# Nanobody mutations at the surface of uroporphyrin-III C-methyltransferase

Target, bacterial uroporphyrin-III C-methyltransferase: MSKKISERVKLKRAYETPVTDDGIRVLVDRLWPRGVKKTEAAIDHWMKELAPSTELRKWFGHDPARWDEFRKRYAAEIHENRDELDRLRGLIADGTVTLVYSAHDETHNDAVVLREILLSDLPPN

Starting nanobody (VHH): QLQLVESGGGLVQAGGSMRLSCAASRNVEFYVMGWHRQAPGKQRELVAKILYDIPDYADSVKGRFTISRDNTKNTVYLQMNSLKVEDTAVYYCAALNPRTGEVYWGQGTQVTVSS

Predicted structure:
Amino acid sequence: MSKKISERVKLKRAYETPVTDDGIRVLVDRLWPRGVKKTEAAIDHWMKELAPSTELRKWFGHDPARWDEFRKRYAAEIHENRDELDRLRGLIADGTVTLVYSAHDETHNDAVVLREILLSDLPPN
Amino acid sequence: QLQLVESGGGLVQAGGSMRLSCAASRNVEFYVMGWHRQAPGKQRELVAKILYDIPDYADSVKGRFTISRDNTKNTVYLQMNSLKVEDTAVYYCAALNPRTGEVYWGQGTQVTVSS
């Protein structure tokens, strides 16, 4: 009994305790989260190439007024990074994947956009 | 509930052009919008999709078909050029809410390409 893709791609802050239901844990920050020990983080893959460019991150500055434009620009960056995105899709095909991020804003961060991109694959039929 | 209504289908000669429209019952700016088609005896297949301004196409239609949207009219378009007999199918508009995974389908519009 397979779960829907929306149930298999999860989001979780790096500072929350890992659990087995997280499945494969993929860190999507460009930098390792401050104060998080590698021995406790249970990170299976660190995909920093999927993080927003430094220029885009600095322009966004976590400003909610820039959120819609950030989503569009970041989606364009991800489209240009097809190989790494496809590797992540392969993990999702095999089971539950949790995108791990460090941002304090749980609704306006890059992991939210990456999940939307991953869920944008319309079923073939 | 989101409703999708396709229009613009019909009969066209090979080599011709046709534009399909999909009118949505509410704003779909942040939905993934797409066109699928189903030829007689075949499974439904993705033709094109668009997320924000980023389109993606099936290989069989690249360079011939263009997906676009006009968010002020809640409408998505499929411009089909250089049509071939193998493009004959029922074309369906689809919308995916990427936050929830919900998928909505239109009723379809017939496109028939004659030689």

Numbering is sequential along each chain and follows no antibody scheme. The site on the target combines a helical face, from Asp68 to His79, with a C-terminal stretch that leaves a helix after Glu116 and Leu119 and continues as a loop from Ser120. The starting binder meets these surfaces with all three complementarity-determining regions (CDRs) and its framework residue His36. All structures and binding effects described here are computed rather than measured. Each round mutates the template, meaning the best design so far.

## Round 1: Lys49Ile/Arg99Glu

Binder Lys49, in CDR2, forms a salt bridge with target Asp121 and a hydrogen bond to the Ser120 backbone, while Arg99, in CDR3, pairs with target Glu116. Replacing both is predicted to be damaging, and the template stays. No reliable pose emerges, but lost polar bonds at position 49 and repulsion between Glu99 and target Glu116 could each contribute.

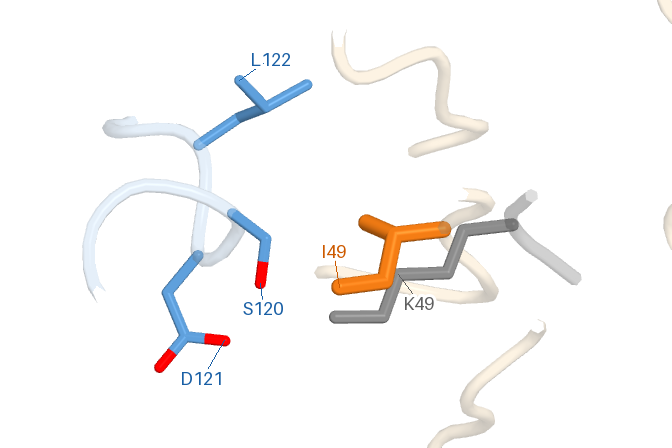
Lys49Ile is shown with the old side chain in gray, the new one in orange, and target Ser120, Asp121 and Leu122 in blue. Dashes in these pictures mark polar contacts in a single prediction; only those that persist from model to model count as bonds in the text.

## Round 2: Val32Met/Arg99Asp

Val32 in CDR1 rests against target Ser120 and Leu122, and binder Arg99 bridges to Glu116. This pair of mutations is predicted to be severely damaging and is dropped. The binder cannot be placed with confidence. Methionine may crowd the target loop, or aspartate may repel Glu116.

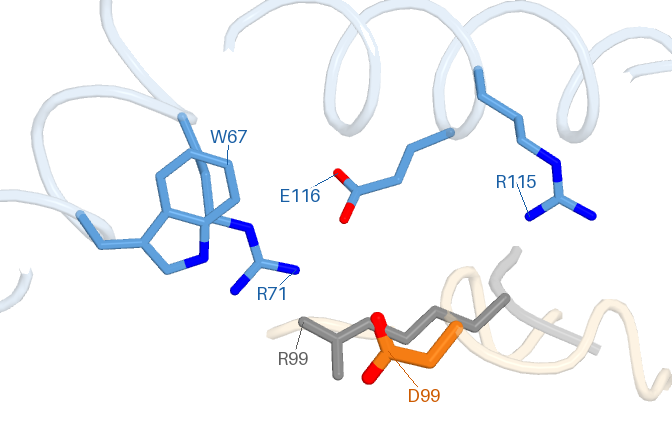
Arg99Asp is shown with target Trp67, Arg71, Arg115 and Glu116.

## Round 3: Pro55Leu

Pro55 in CDR2 only grazes target His79. Leucine is predicted to be tolerated, with no gain, so the template keeps proline. Leu55 makes no lasting contact, as suits a peripheral position, although binder Lys49 loses its hydrogen bond to target Ser120.

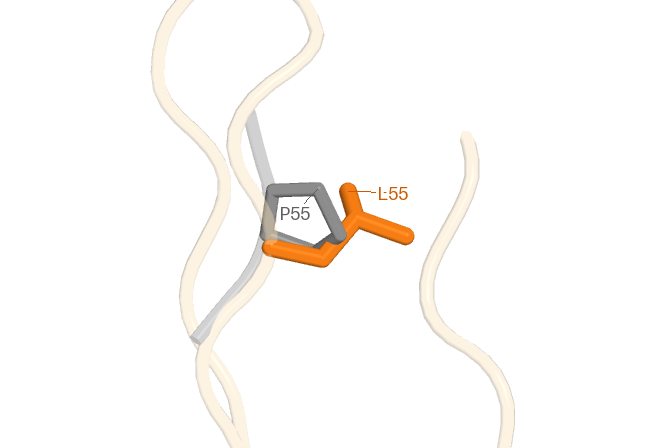
Pro55Leu is shown with no target residue near enough to draw.

## Round 4: Leu51Met/Gly101Thr

Leu51 in CDR2 lies against target Ile117, and Gly101 in CDR3 brushes target Ser6. The combination is predicted to be advantageous and becomes the template. Met51 reaches target Glu116 and Ser120 as well as Ile117, and Thr101 meets target Leu119. The added packing probably helps, though neither mutation can be credited alone.

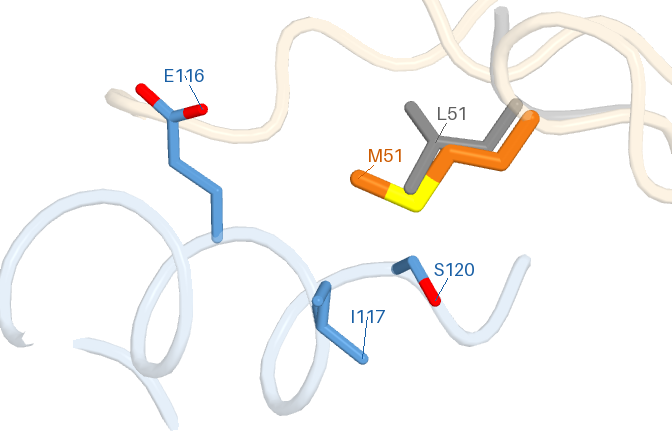
Leu51Met is shown beside target Glu116, Ile117 and Ser120.

## Round 5: Phe30Arg/Tyr52Asp

Phe30 in CDR1 covers target Asp68 and Arg71. Tyr52 in CDR2 lies across target Arg71, Lys72 and Ala75 and hydrogen-bonds to Arg71. Exchanging both rings for charges is predicted to be highly damaging, and the template is retained. No dependable pose results. The likely cost is the loss of flat surfaces that fit against the long side chains of the helix.

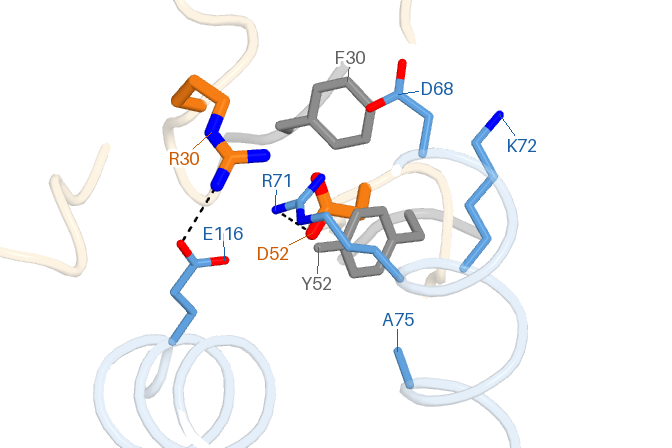
Phe30Arg/Tyr52Asp is shown with target Asp68, Arg71, Lys72, Ala75 and Glu116.

## Round 6: Tyr52Phe

This mutation removes the hydroxyl from binder Tyr52, a hydrogen-bond partner of target Arg71. It is predicted to be tolerated, without improvement, and is not adopted. Phe52 still contacts target Arg71, Lys72 and Ala75, suggesting that the ring matters more than the hydrogen bond.

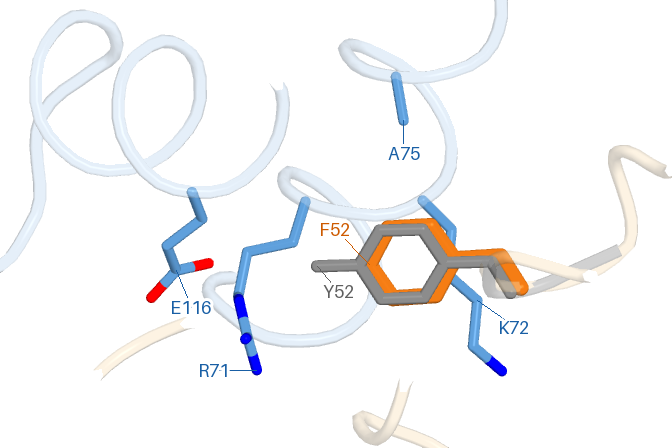
Tyr52Phe is shown near target Arg71, Lys72, Ala75 and Glu116.

## Round 7: Pro98Lys/Thr101Ile

In CDR3, Pro98 sits against target Glu116 and Thr101 against target Leu119. The double mutation is predicted to be strongly damaging and is discarded. With the pose uncertain, contacts offer no explanation. Losing proline may loosen CDR3, and isoleucine may fit less well than the smaller threonine.

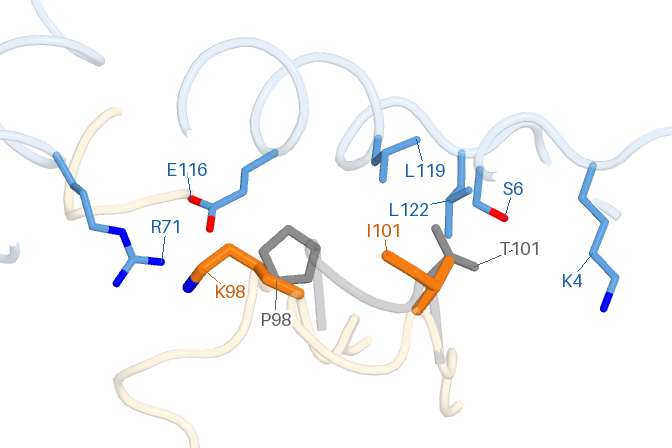
Pro98Lys/Thr101Ile is shown with target residues including Ser6, Arg71, Glu116 and Leu119.

## Round 8: Phe30Lys

Binder Phe30, whose ring contacts target Asp68 and Arg71, now changes alone. Lysine is predicted to be damaging, so phenylalanine stays. The new positive charge lies close to target Arg71, and repulsion probably compounds the loss of aromatic packing.

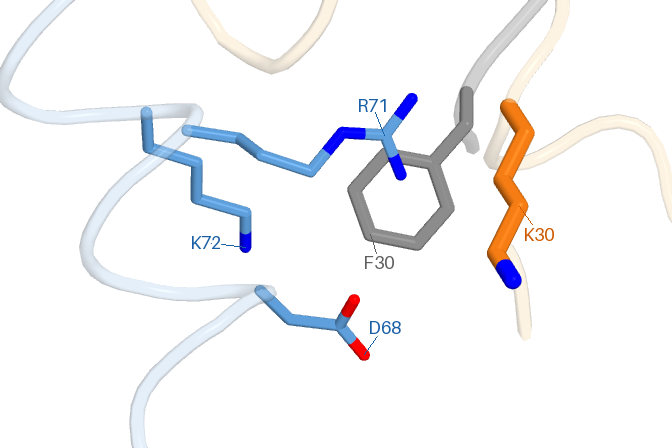
Phe30Lys is shown beside target Asp68, Arg71 and Lys72.

## Round 9: Gly34Asn/Arg99Gly

Gly34 in CDR1 scarcely reaches target Leu122. Binder Arg99 lies against target Glu116 and forms a salt bridge with it, but is also near the like-charged Arg71. Together the mutations are predicted to be tolerated, and the template is unchanged.

Asn34 now contacts target Leu122, while Gly99 hardly meets Glu116. Binder Val32 loses its contact with Leu122, and binder His36 and Val103 lose theirs with target Pro123. Gains and losses may cancel, or the salt bridge may be worth little so close to Arg71.

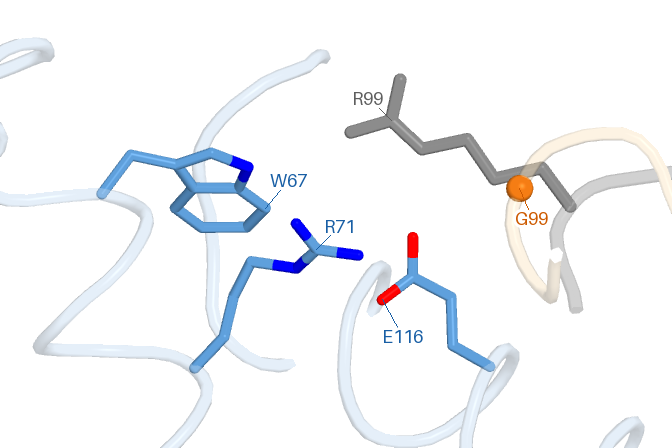
Arg99Gly is shown with target Trp67, Arg71 and Glu116.

## Round 10: Met51Tyr/Arg99Asn

Binder Met51 fits against target Glu116, Ile117 and Ser120, and binder Arg99 also engages Glu116. The change is predicted to be severely damaging and is not kept. No credible pose is obtained. Since Arg99 could be removed in round 9, crowding by tyrosine is a plausible cause, but an effect of asparagine is not excluded.

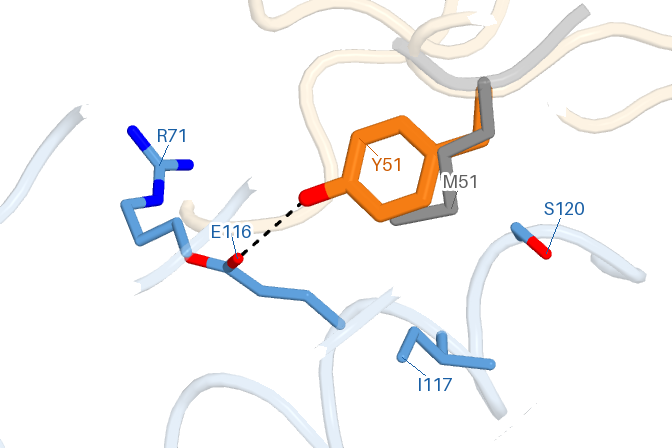
Met51Tyr is shown among target Arg71, Glu116, Ile117 and Ser120.

## Round 11: Tyr31Leu

Tyr31 in CDR1 has no persistent contact with the target. Leucine here is predicted to be advantageous and enters the template. Leu31 also lacks a stable contact, although binder Trp105 gains one with target Pro124. Local contacts do not explain the benefit, which may arise indirectly through loop shape.

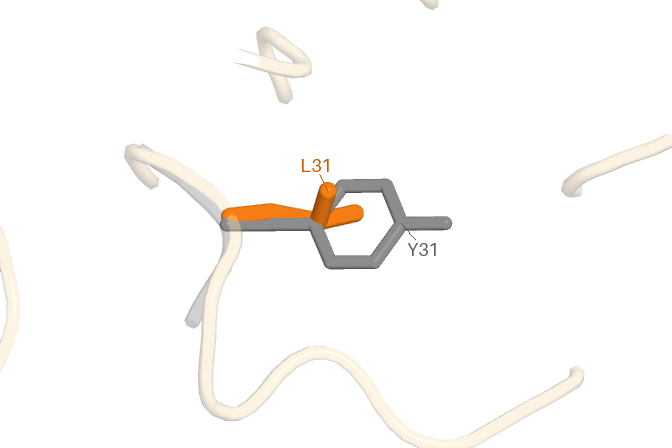
Tyr31Leu is shown with no target residue within drawing range.

## Round 12: Lys49Leu

In the current template, binder Lys49 donates a hydrogen bond to the backbone of target Ser120. Leucine is predicted to be highly damaging and is rejected. It only skims target Ser120 and Leu122. A hydrocarbon side chain cannot supply the hydrogen bond, which probably leaves the target loop poorly anchored.

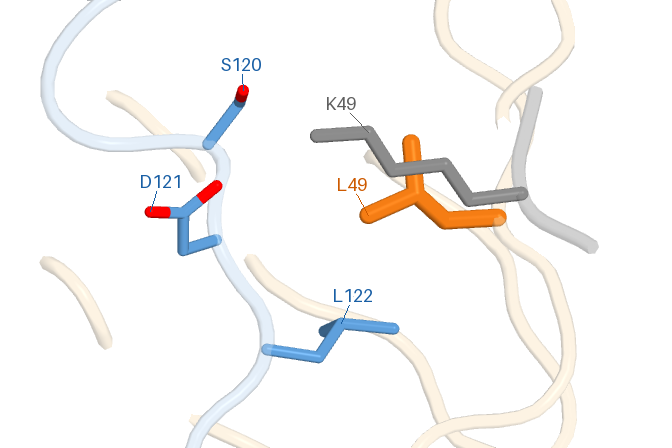
Lys49Leu is shown beside target Ser120, Asp121 and Leu122.

## Round 13: Thr101Asp

Binder Thr101 leans on target Leu119. Aspartate is predicted to be damaging, and threonine remains. Asp101 trades that contact for a hydrogen bond to target Ser6, while binder Tyr52 and Ile54 lose their packing with target Lys72 and Ala76, respectively. The new bond apparently fails to repay these losses.

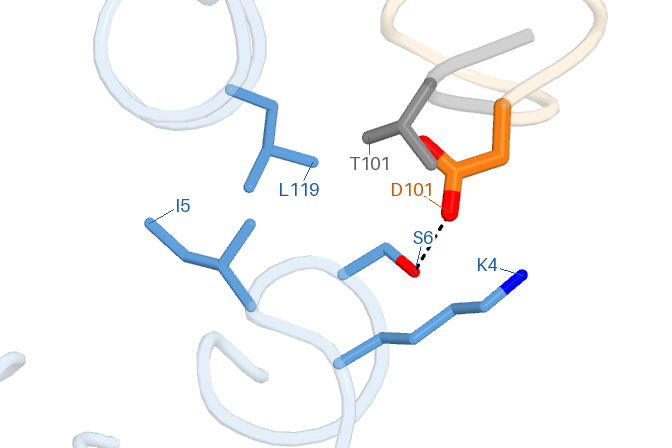
Thr101Asp is shown with target Lys4, Ile5, Ser6 and Leu119.

## Round 14: Thr101Phe

The same threonine, next to target Leu119, now becomes an aromatic residue. The mutation is predicted to be strongly damaging, leaving the template as it is. Phe101 contacts target Ser6 and Leu119, and binder Asp56 gains a salt bridge with target Arg82. However, packing is lost between binder Leu46 and target Leu122, and between binder Arg99 and target Glu116. The large ring may shift how the binder sits.

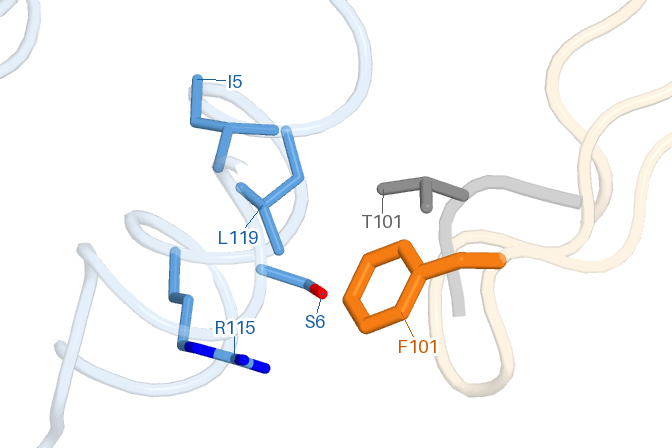
Thr101Phe is shown near target Ile5, Ser6, Arg115 and Leu119.

## Round 15: Lys49Gln

Binder Lys49, bonded to the backbone of target Ser120, gives way to a neutral amide. Glutamine is predicted to be advantageous and is carried forward. It hydrogen-bonds to the target backbone at both Ser120 and Leu122, probably because an amide can both donate and accept, whereas lysine only donates and leucine and isoleucine do neither.

Nearby, binder Leu46 gains a backbone-to-backbone hydrogen bond with target Pro124, and binder His36 and Leu96 reach target Asn125 and Asp121, respectively. Binder Met51 parts from target Glu116, as does binder Trp105 from Pro124.

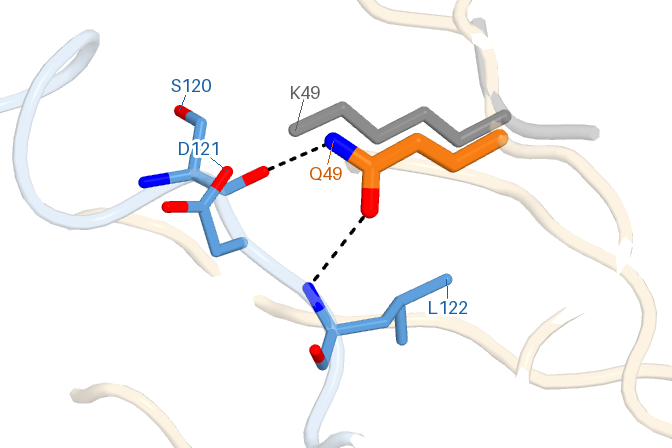
Lys49Gln is shown with target Ser120, Asp121 and Leu122.

## Round 16: Met51Leu/Ala95Val

Binder Met51, now touching target Ile117 and Ser120, reverts to leucine, and Ala95 in CDR3, at the fringe of target Leu122, becomes valine. The pair is predicted to be advantageous and forms the new template. Leu51 retains only the Ser120 contact, and Val95 stays marginal.

Binder Glu29 and Phe30 gain contact with target Lys72, and Gln49 bonds to target Asp121. Binder Tyr52 loses its hydrogen bond to Arg71, and Arg99 and Thr101 lose their packing with target Glu116 and Leu119. A small repositioning of the binder may explain the gain, which cannot be assigned to either mutation.

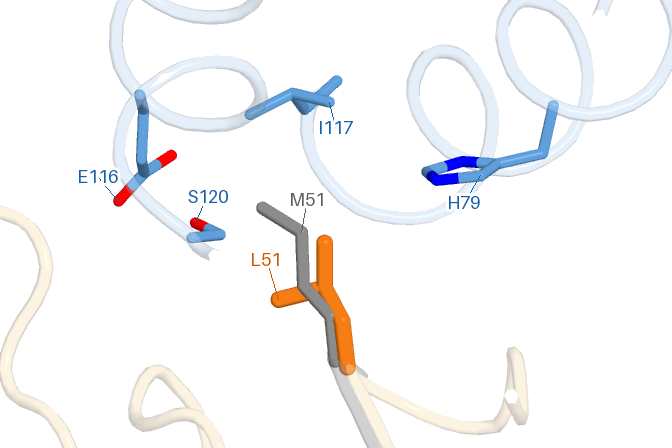
Met51Leu is shown among target His79, Glu116, Ile117 and Ser120.

## The Tyr31Leu/Lys49Gln/Ala95Val/Gly101Thr design

Best design overall: QLQLVESGGGLVQAGGSMRLSCAASRNVEFLVMGWHRQAPGKQRELVAQILYDIPDYADSVKGRFTISRDNTKNTVYLQMNSLKVEDTAVYYCAVLNPRTTEVYWGQGTQVTVSS

Relative to the start, these mutations together are predicted to be highly advantageous, and the interface is modelled with confidence.

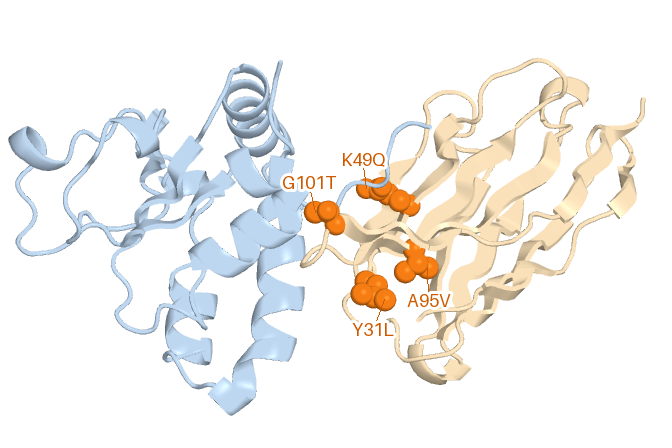
The whole final complex is shown with the target in pale blue, the binder in pale orange, and side chains that differ from the start as orange spheres.

## What the predictions favor

On the target's helical face, the predictions favor aromatic rings at binder positions 30 and 52, with either tyrosine or phenylalanine at 52. Binder Ile54 extends this patch, and Glu29 and Asp56 form salt bridges with target Lys72 and Arg82, although these positions are untested.

Along the target's C-terminal loop, they favor a hydrogen-bonding side chain at binder position 49, with glutamine the best of those tried. Binder Val32, His36, Leu46, Ala94 and Leu96 surround target Leu122, and Pro98 lies against target Glu116 and Ser120. Leucine or methionine suits position 51, and a compact threonine suits 101. Leu31 is favored despite lacking steady contact, while Val95 is supported only in combination with Leu51.

The predictions argue against lysine at 30, an aliphatic residue at 49, and aspartate or a bulky ring at 101. Acidic residues at 52 or 99, asparagine at 99, methionine at 32, tyrosine at 51, lysine at 98 and isoleucine at 101 also warrant caution, though each appears only in a double mutant.